Engineer: An arginine sits amid the strands of this site on the bulb-type lectin domain of Crocus vernus mannose-specific lectin 3. The binder is a nanobody.

Target sequence: RNVLFSSQVMYDNAQLATRDYSLVMRDDCNLVLTKGSKTNIVWESGTSGRGQHCFMRLGHSGELDITDDRLNTVFVSNTVGQEGDYVLILQINGQAVVYGPAVWST

Starting nanobody: EVQLVESGGGLVQPGGSLTLSCAASGSISPGFPAAWYRQAPGKKRELVAGIIGDSYTYYMDSVKGRFTISRDNAKNSVYLQMNSLRAEDTAVYYCAALSWYSDRRKYWGQGTLVTVSS

The predicted pose of the binder on its target:
């Protein structure tokens, strides 16, 4: 699984994965992108230890954040778009990208 | 903006049960992150339990096994089932929530009083 929709969360070492890339919301509160092995970190939020029971969420403004169990923000992408539906995709080239808002549907 | 309204507080004997409700309205969507806090007189407000999405729940140690947090997404409501109540559970209980829109503000209700006393 390589997609996360707006109003969805990741927590407790849940991951998105494609090829040998993995994006993990680790239980130490760090969001980590790896290639090949869990020790080969190619990107991280840098938030290890910044909270307990952290979850990553994708909002309806396209903003991605990491929030702790006291509902306090520990990381934010600071990217605000038009209100709508968004998707986070871990792409086969290893980039994690937020796309949206949705402009057409049945 | 989000409004939270708590209900269900009251006076109950030790060992008894209560169900607290938190109804959310406004700019809110199903699965909103929510938590219950409590504040006893002269004490700091403390986290009691939280629910993230449909099933990610967490509890402070002293309430594990006695309290259950749950939600009804159709009603935008969050519940705290409180069983085996003790005198130390006496407090004003607050609901807190986050919106799924670009608002990192934590919203609070006005609180509901729970008194556990014989």
């Amino acid at each position: 699984r390589n997609v996360l929709f707006s109003s969805q969360v990741m927590y407790d070492n849940a991951q998105l994965a494609t090829r040998d890339y993995s994006l993990v919301m680790r239980d130490d509160c760090n969001l980590v992108l790896t290639k090949g092995s869990k020790t080969n970190i190619v990107w991280e939020s840098g938030t290890s230890g910044r909270g307990q029971h952290c979850f990553m969420r994708l909002g309806h403004s396209g903003e991605l954040d990491i929030t702790d169990d006291r509902l306090n923000t520990v990381f934010v992408s600071n990217t605000v778009g038009q209100e709508g539906d968004y998707v986070l995709i871990l792409q086969i080239n290893g980039q994690a990208v937020v796309y949206g808002p949705a402009v057409w549907s049945t | 903006e989000v409004q939270l309204v708590e209900s269900g507080g009251g006076l109950v004997q030790p060992g008894g049960s209560l169900t607290l409700s938190c109804a959310a309205s406004g700019s809110i969507s199903p699965g909103f992150p929510a938590a219950w806090y409590r504040q006893a007189p002269g004490k700091k407000r403390e986290l009691v339990a939280g629910i993230i999405g449909d099933s990610y729940t967490y509890y402070m140690d002293s309430v594990k096994g006695r309290f259950t947090i749950s939600r009804d997404n159709a009603k935008n409501s969050v519940y705290l089932q409180m069983n085996s109540l003790r005198a130390e559970d006496t407090a004003v209980y607050y609901c807190a929530a986050l919106s799924w829109y670009s608002d990192r503000r934590k919203y609070w209700g006005q609180g509901t009083l729970v008194t556990v006393s014989s």

Analyst: That is target Arg57, which meets the nanobody's CDR3 loop. All structures and binding outcomes here are computed predictions, with no assay behind them.

Engineer: Each trial mutates the best nanobody so far, the baseline. Is the effect of R104S on affinity positive, negative, or null?

Analyst: Null, as predicted. This CDR3 arginine forms a salt bridge with target Glu63 and rests against Val76, while serine contacts target Thr73 instead. The bridge seems dispensable here, and the baseline stays.

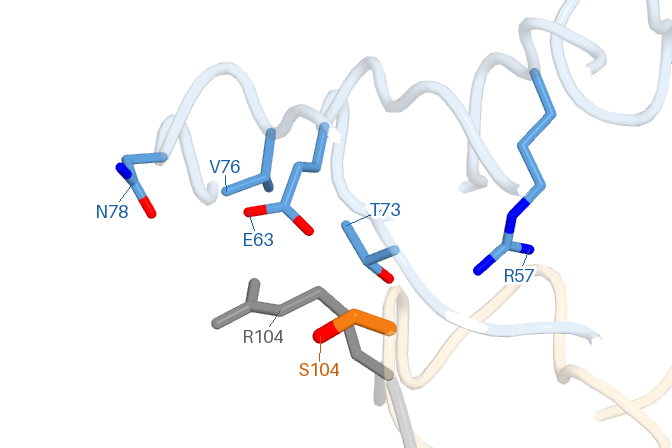
R104S near target Glu63, Thr73 and Val76, with the old side chain gray, the new orange and target residues blue. Dashes in these pictures mark polar contacts in a single prediction; the text follows the consensus of the predictions, so the two can differ.

Engineer: Does I52M/Y101D improve affinity?

Analyst: No, predicted affinity probably drops. In CDR2, Met52 keeps target Phe55 but exchanges Val9 for Asp69. In CDR3, Asp101 leaves target Glu83 and pairs with Arg57. The nanobody shifts and loses hydrogen bonds to the backbone of target Asp69 and Arg70, which may outweigh the new salt bridge.

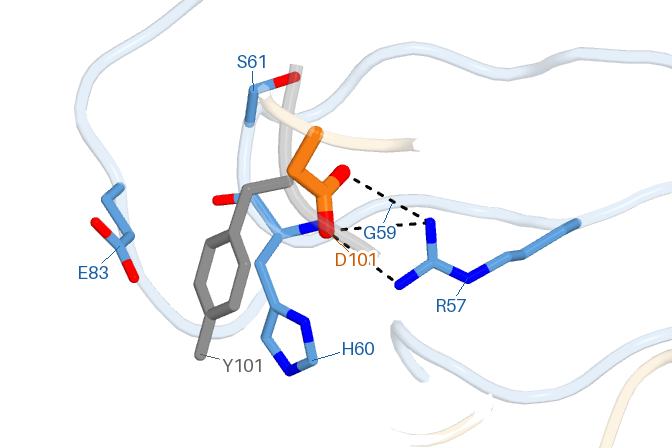
Y101D beside target Arg57, Gly59, His60 and Glu83.

Engineer: Suppose someone swaps in P33E/W100T. Is that an upgrade?

Analyst: No, a predicted downgrade. Glu33 in CDR1 keeps proline's contact with target Phe55 and adds a salt bridge to Arg57. Binder Trp100 lies against target Ser7, Val9, Arg57 and Leu58 and bonds to the His60 backbone; threonine retains only Arg57. Neither mutation can be blamed alone.

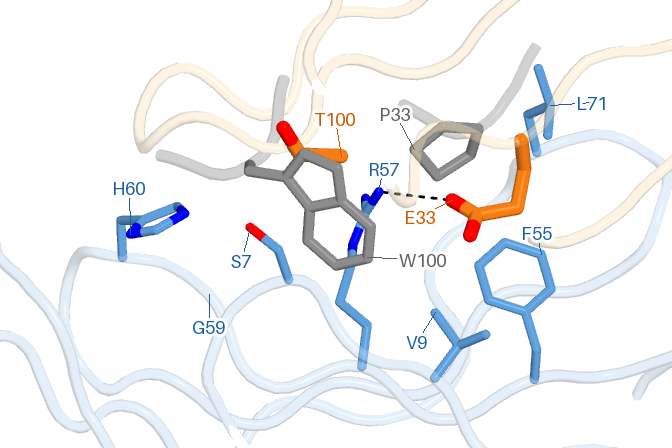
P33E/W100T with target Ser7, Val9, Phe55, Arg57 and His60.

Engineer: Good or bad for binding: W100S/Y101P?

Analyst: Neither, in the prediction. Binder Ser100 only grazes target Arg57, but Pro101 trades tyrosine's contacts with target His60 and Glu83 for Arg57, Gly59, Glu63 and Asp65. That packing may offset the missing tryptophan.

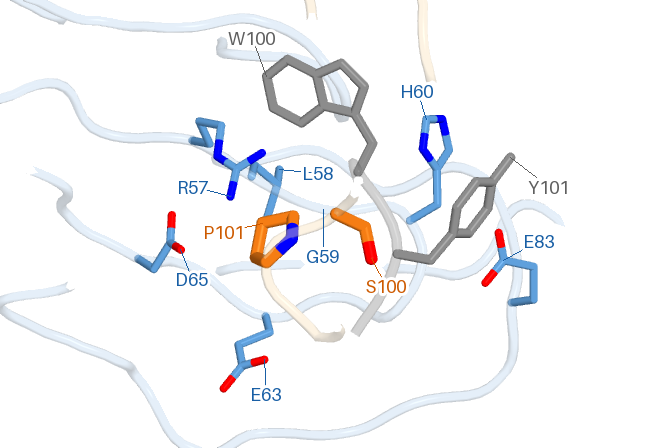
W100S/Y101P near target Arg57, Gly59, Glu63 and Asp65.

Engineer: Is the effect of P33W/R104W positive, negative, or null?

Analyst: Negative for modelled affinity. Both tryptophans reach target Phe55, and binder Trp104 hydrogen-bonds to target Asp65 in place of the Glu63 salt bridge. The nanobody moves, losing its bonds to the backbone of target Asp69 and Arg70, perhaps to accommodate the bulky rings.

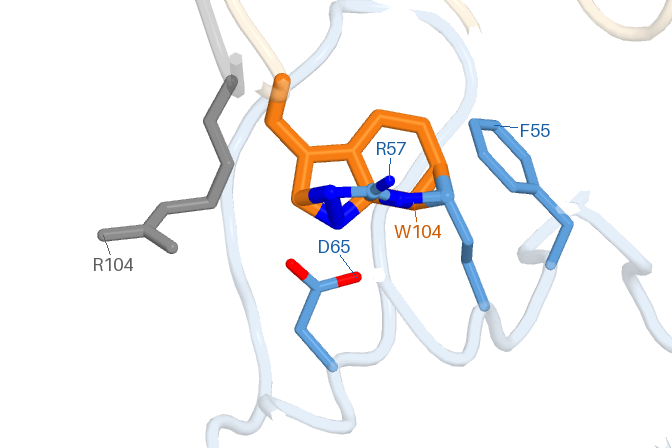
R104W near target Phe55, Arg57 and Asp65, with the old binder overlaid on the new pose.

Engineer: Tell me whether Y56R/L98P improves affinity.

Analyst: No, computed affinity drops. Arg56 in CDR2 keeps target Tyr11, leaves His53 and forms a salt bridge with Asp12. Pro98 in CDR3 touches target Arg57 and Leu71 just as leucine does, while binder Tyr58 loses target Asp69. Proline might constrain CDR3 unfavorably, but the trial doesn't isolate it.

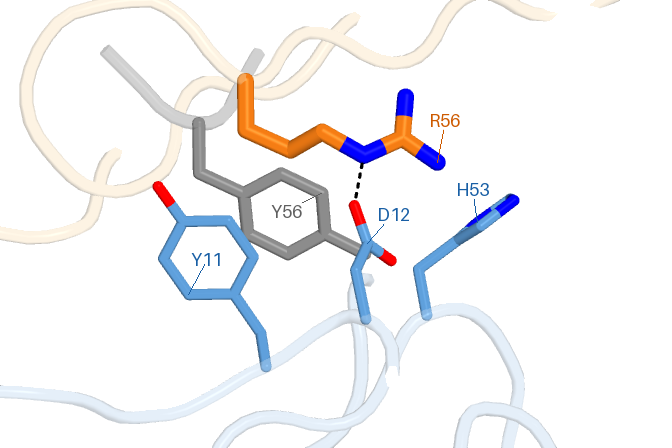
Y56R with target Tyr11, Asp12 and His53.

Engineer: Would swapping in I52L/A96I be an upgrade?

Analyst: No, a downgrade is expected. Binder Leu52 keeps target Phe55 but trades Val9 for Asp69. At the base of CDR3, Ile96 presses on target Leu71, which alanine only brushes. Binder Leu98 loses target Leu71 and Arg57, so the added bulk may simply displace existing packing.

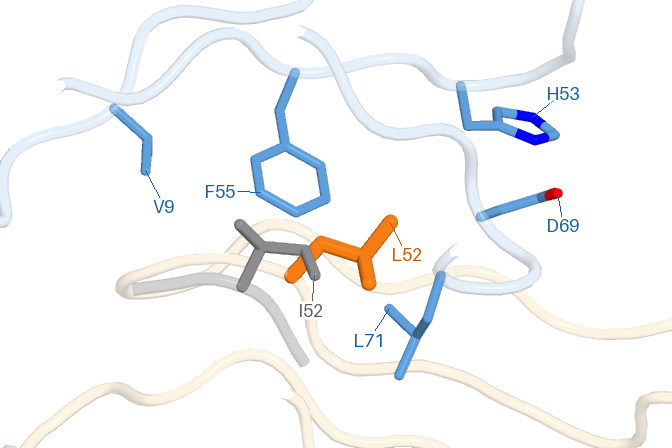
I52L among target Val9, Phe55 and Asp69.

Engineer: Good or bad for binding: W100S/Y101I?

Analyst: Bad, by prediction. Binder Ser100 holds none of tryptophan's contacts, Ile101 moves onto target Arg57, Gly59 and Glu63, and binder Ser99 loses its backbone hydrogen bond to target Arg57. Only position 101 differs from W100S/Y101P, so proline appears to suit this loop better than isoleucine when serine precedes it.

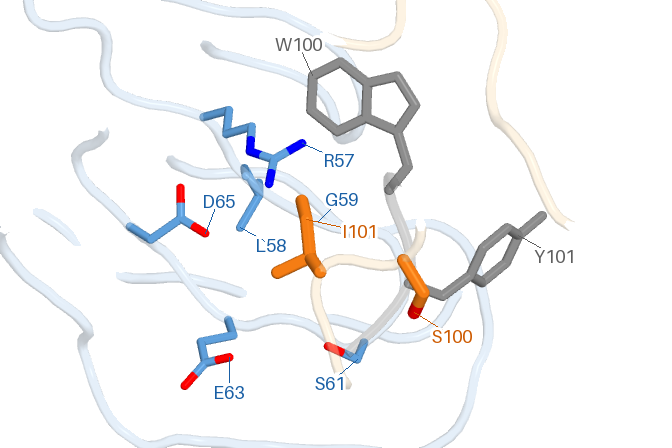
W100S/Y101I near target Arg57, Gly59 and Glu63, with the old binder overlaid on the new pose.

Engineer: Is the effect of Y56R/W100D positive, negative, or null?

Analyst: Positive for predicted affinity, making this the new baseline. Binder Arg56 again exchanges target His53 for a salt bridge with Asp12. Binder Asp100 gives up tryptophan's broad packing but hydrogen-bonds to target Ser7 and keeps the backbone bond with His60. Polar partners may suit these spots, though the credit belongs to the pair.

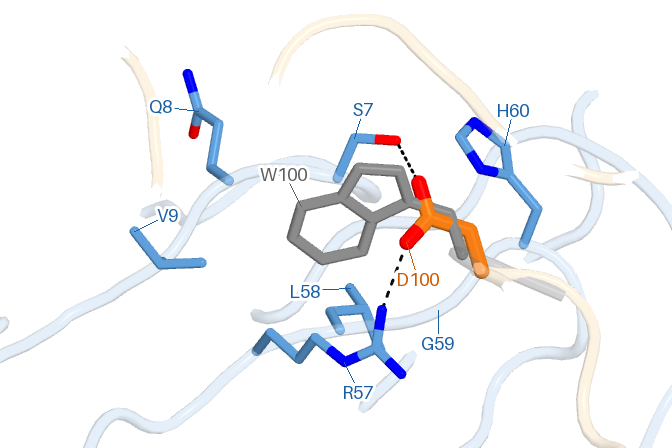
W100D beside target Ser7, Val9, Arg57 and His60.

Engineer: Does Y101R/R105Y improve on that baseline?

Analyst: No, modelled affinity drops. Binder Arg101 forms a salt bridge with target Glu83 but loses tyrosine's contact with His60. Neither residue at binder position 105 engages the target consistently. Binder Pro33 and Leu98 both lose target Arg57, which may contribute.

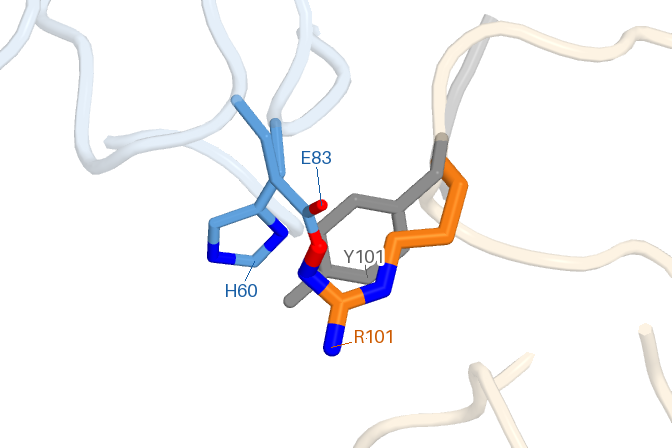
Y101R with target His60 and Glu83.

Engineer: Suppose Y58N/D100W goes in. An upgrade?

Analyst: No, a computed downgrade. Binder Trp100 recovers its broad packing, but Asn58 in CDR2 scarcely reaches target His53 and Asp69, where tyrosine rests. Losing that ring is a plausible cost, although it isn't tested alone.

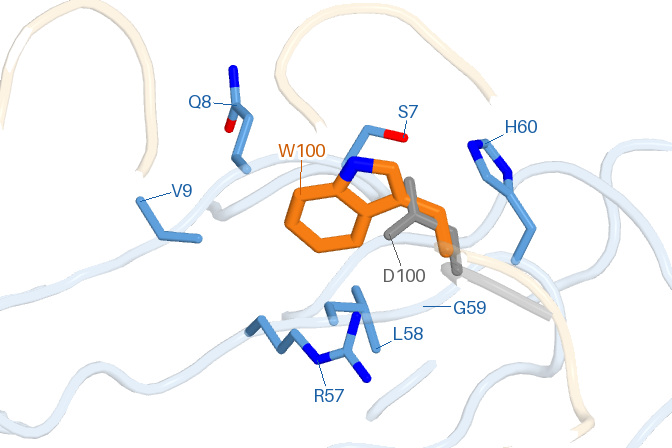
D100W against target Ser7, Val9, Arg57, Leu58 and His60.

Engineer: Good or bad for binding: I52V/D103S?

Analyst: Good, the prediction says, and both mutations join the baseline. Binder Val52 touches target Val9 and Phe55, where the preceding baseline's isoleucine touches only Phe55. In CDR3, Asp103 has no lasting contact, whereas serine hydrogen-bonds to target Asp65 and Thr73. A neutral hydroxyl probably approaches that acidic residue more easily than a carboxylate does, but either mutation could supply the gain.

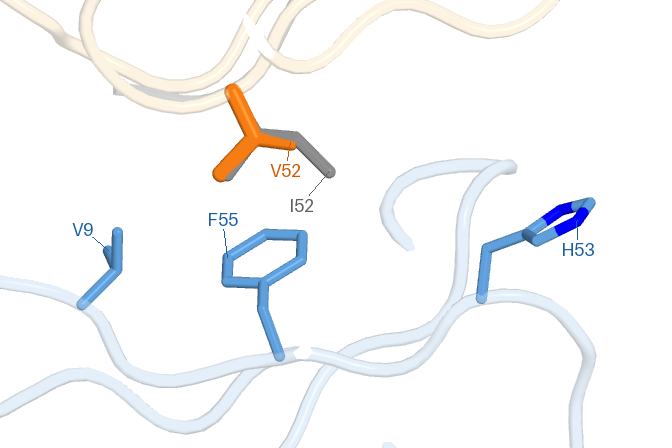
I52V near target Val9, His53 and Phe55.

Engineer: Is the effect of R56Y/Y101P positive, negative, or null?

Analyst: Null, as modelled. Binder Tyr56 replaces the salt bridge to target Asp12 with wider packing and a bond to the His53 backbone. Binder Pro101 leaves target His60, Ser61 and Glu83 for Arg57, Gly59, Glu63 and Asp65. The exchanges seem to balance, and neither is kept.

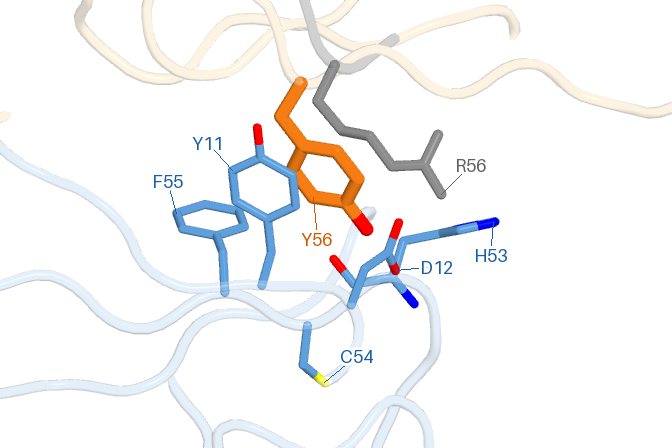
R56Y with target Tyr11, Asp12, His53 and Phe55.

Engineer: Does S99W improve affinity?

Analyst: Yes, predicted affinity improves slightly, and the baseline takes it. Serine and tryptophan both bond to target Arg57 through their backbone, so direct contacts don't explain the gain. It may be indirect, as binder Tyr101 and Ser103 add backbone hydrogen bonds to target Ser61 and Asp65, respectively.

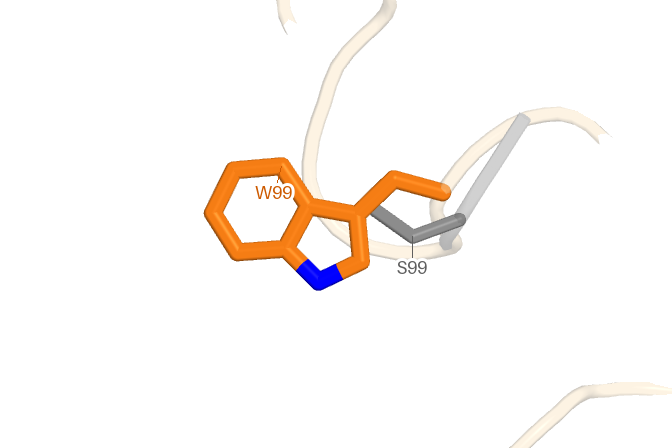
S99W, with no target residue close enough to draw.

Engineer: Would swapping in I28V/D100S be an upgrade?

Analyst: No, more of a wash in the prediction. Position 28 in CDR1 makes no stable contact either way. Binder Ser100 loses aspartate's packing against target His60 but preserves the backbone bond to it. The baseline stands.

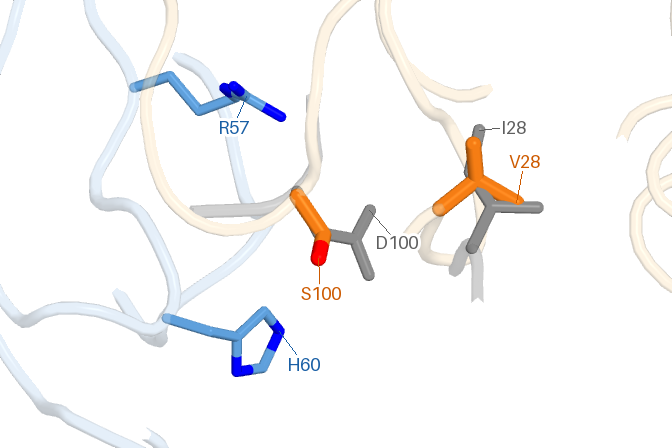
I28V/D100S with target Arg57 and His60.

Engineer: Good or bad for binding: D100S alone?

Analyst: Neither good nor bad, as computed. Again the packing against target His60 goes and the backbone bond survives, suggesting that binder position 100 needs no negative charge.

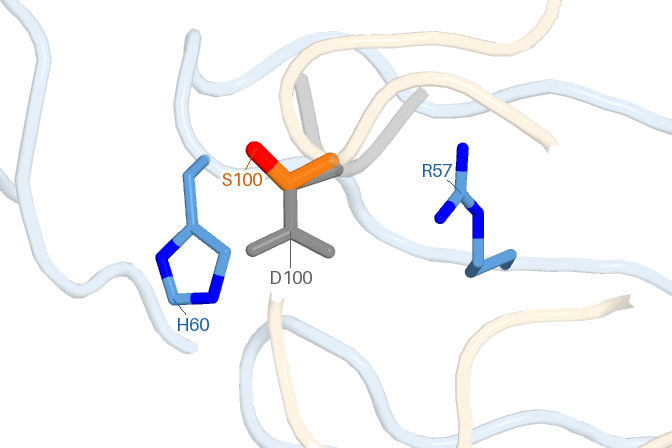
D100S beside target Arg57 and His60.

Engineer: Which variant ranks highest?

Analyst: The one carrying I52V/Y56R/S99W/W100D/D103S, which is predicted to bind far better than the start.

Its sequence: EVQLVESGGGLVQPGGSLTLSCAASGSISPGFPAAWYRQAPGKKRELVAGIVGDSRTYYMDSVKGRFTISRDNAKNSVYLQMNSLRAEDTAVYYCAALWDYSSRRKYWGQGTLVTVSS

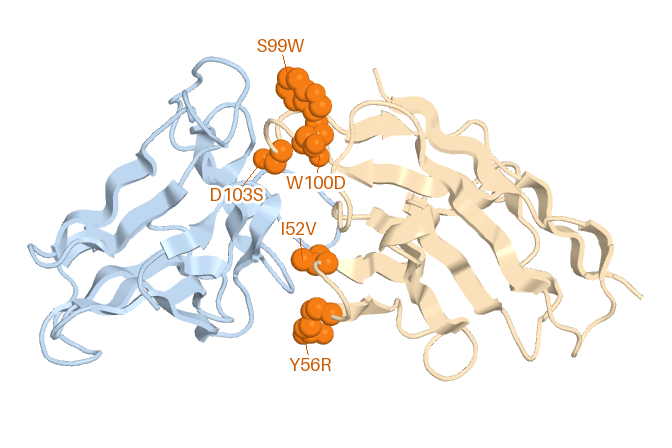
The final complex, target pale blue and binder pale orange, with side chains that differ from the start as orange spheres.

Engineer: What does this target want from a binder?

Analyst: The predictions favor compact side chains at binder positions 33 and 52, proline and valine, against target Phe55. Binder Tyr58 covers target His53 and Asp69, while framework Tyr37 and Leu47 hold the target loop around Arg70. Binder Arg56 pairs with target Asp12, though tyrosine does comparably alongside Pro101.

In CDR3, they favor hydrogen bonds: from the backbone at 99, 100 and 101 to target Arg57, His60 and Ser61, and from a small polar residue at 103 to target Asp65 and Thr73. Aspartate or serine serves at binder position 100, and tryptophan has a slight edge at 99.

They disfavor variants with glutamate or tryptophan at binder position 33, leucine or methionine at 52, asparagine at 58, or proline at 98, though each appears only with a second mutation. A new salt bridge is no guarantee of better predicted binding when the surrounding contacts are lost.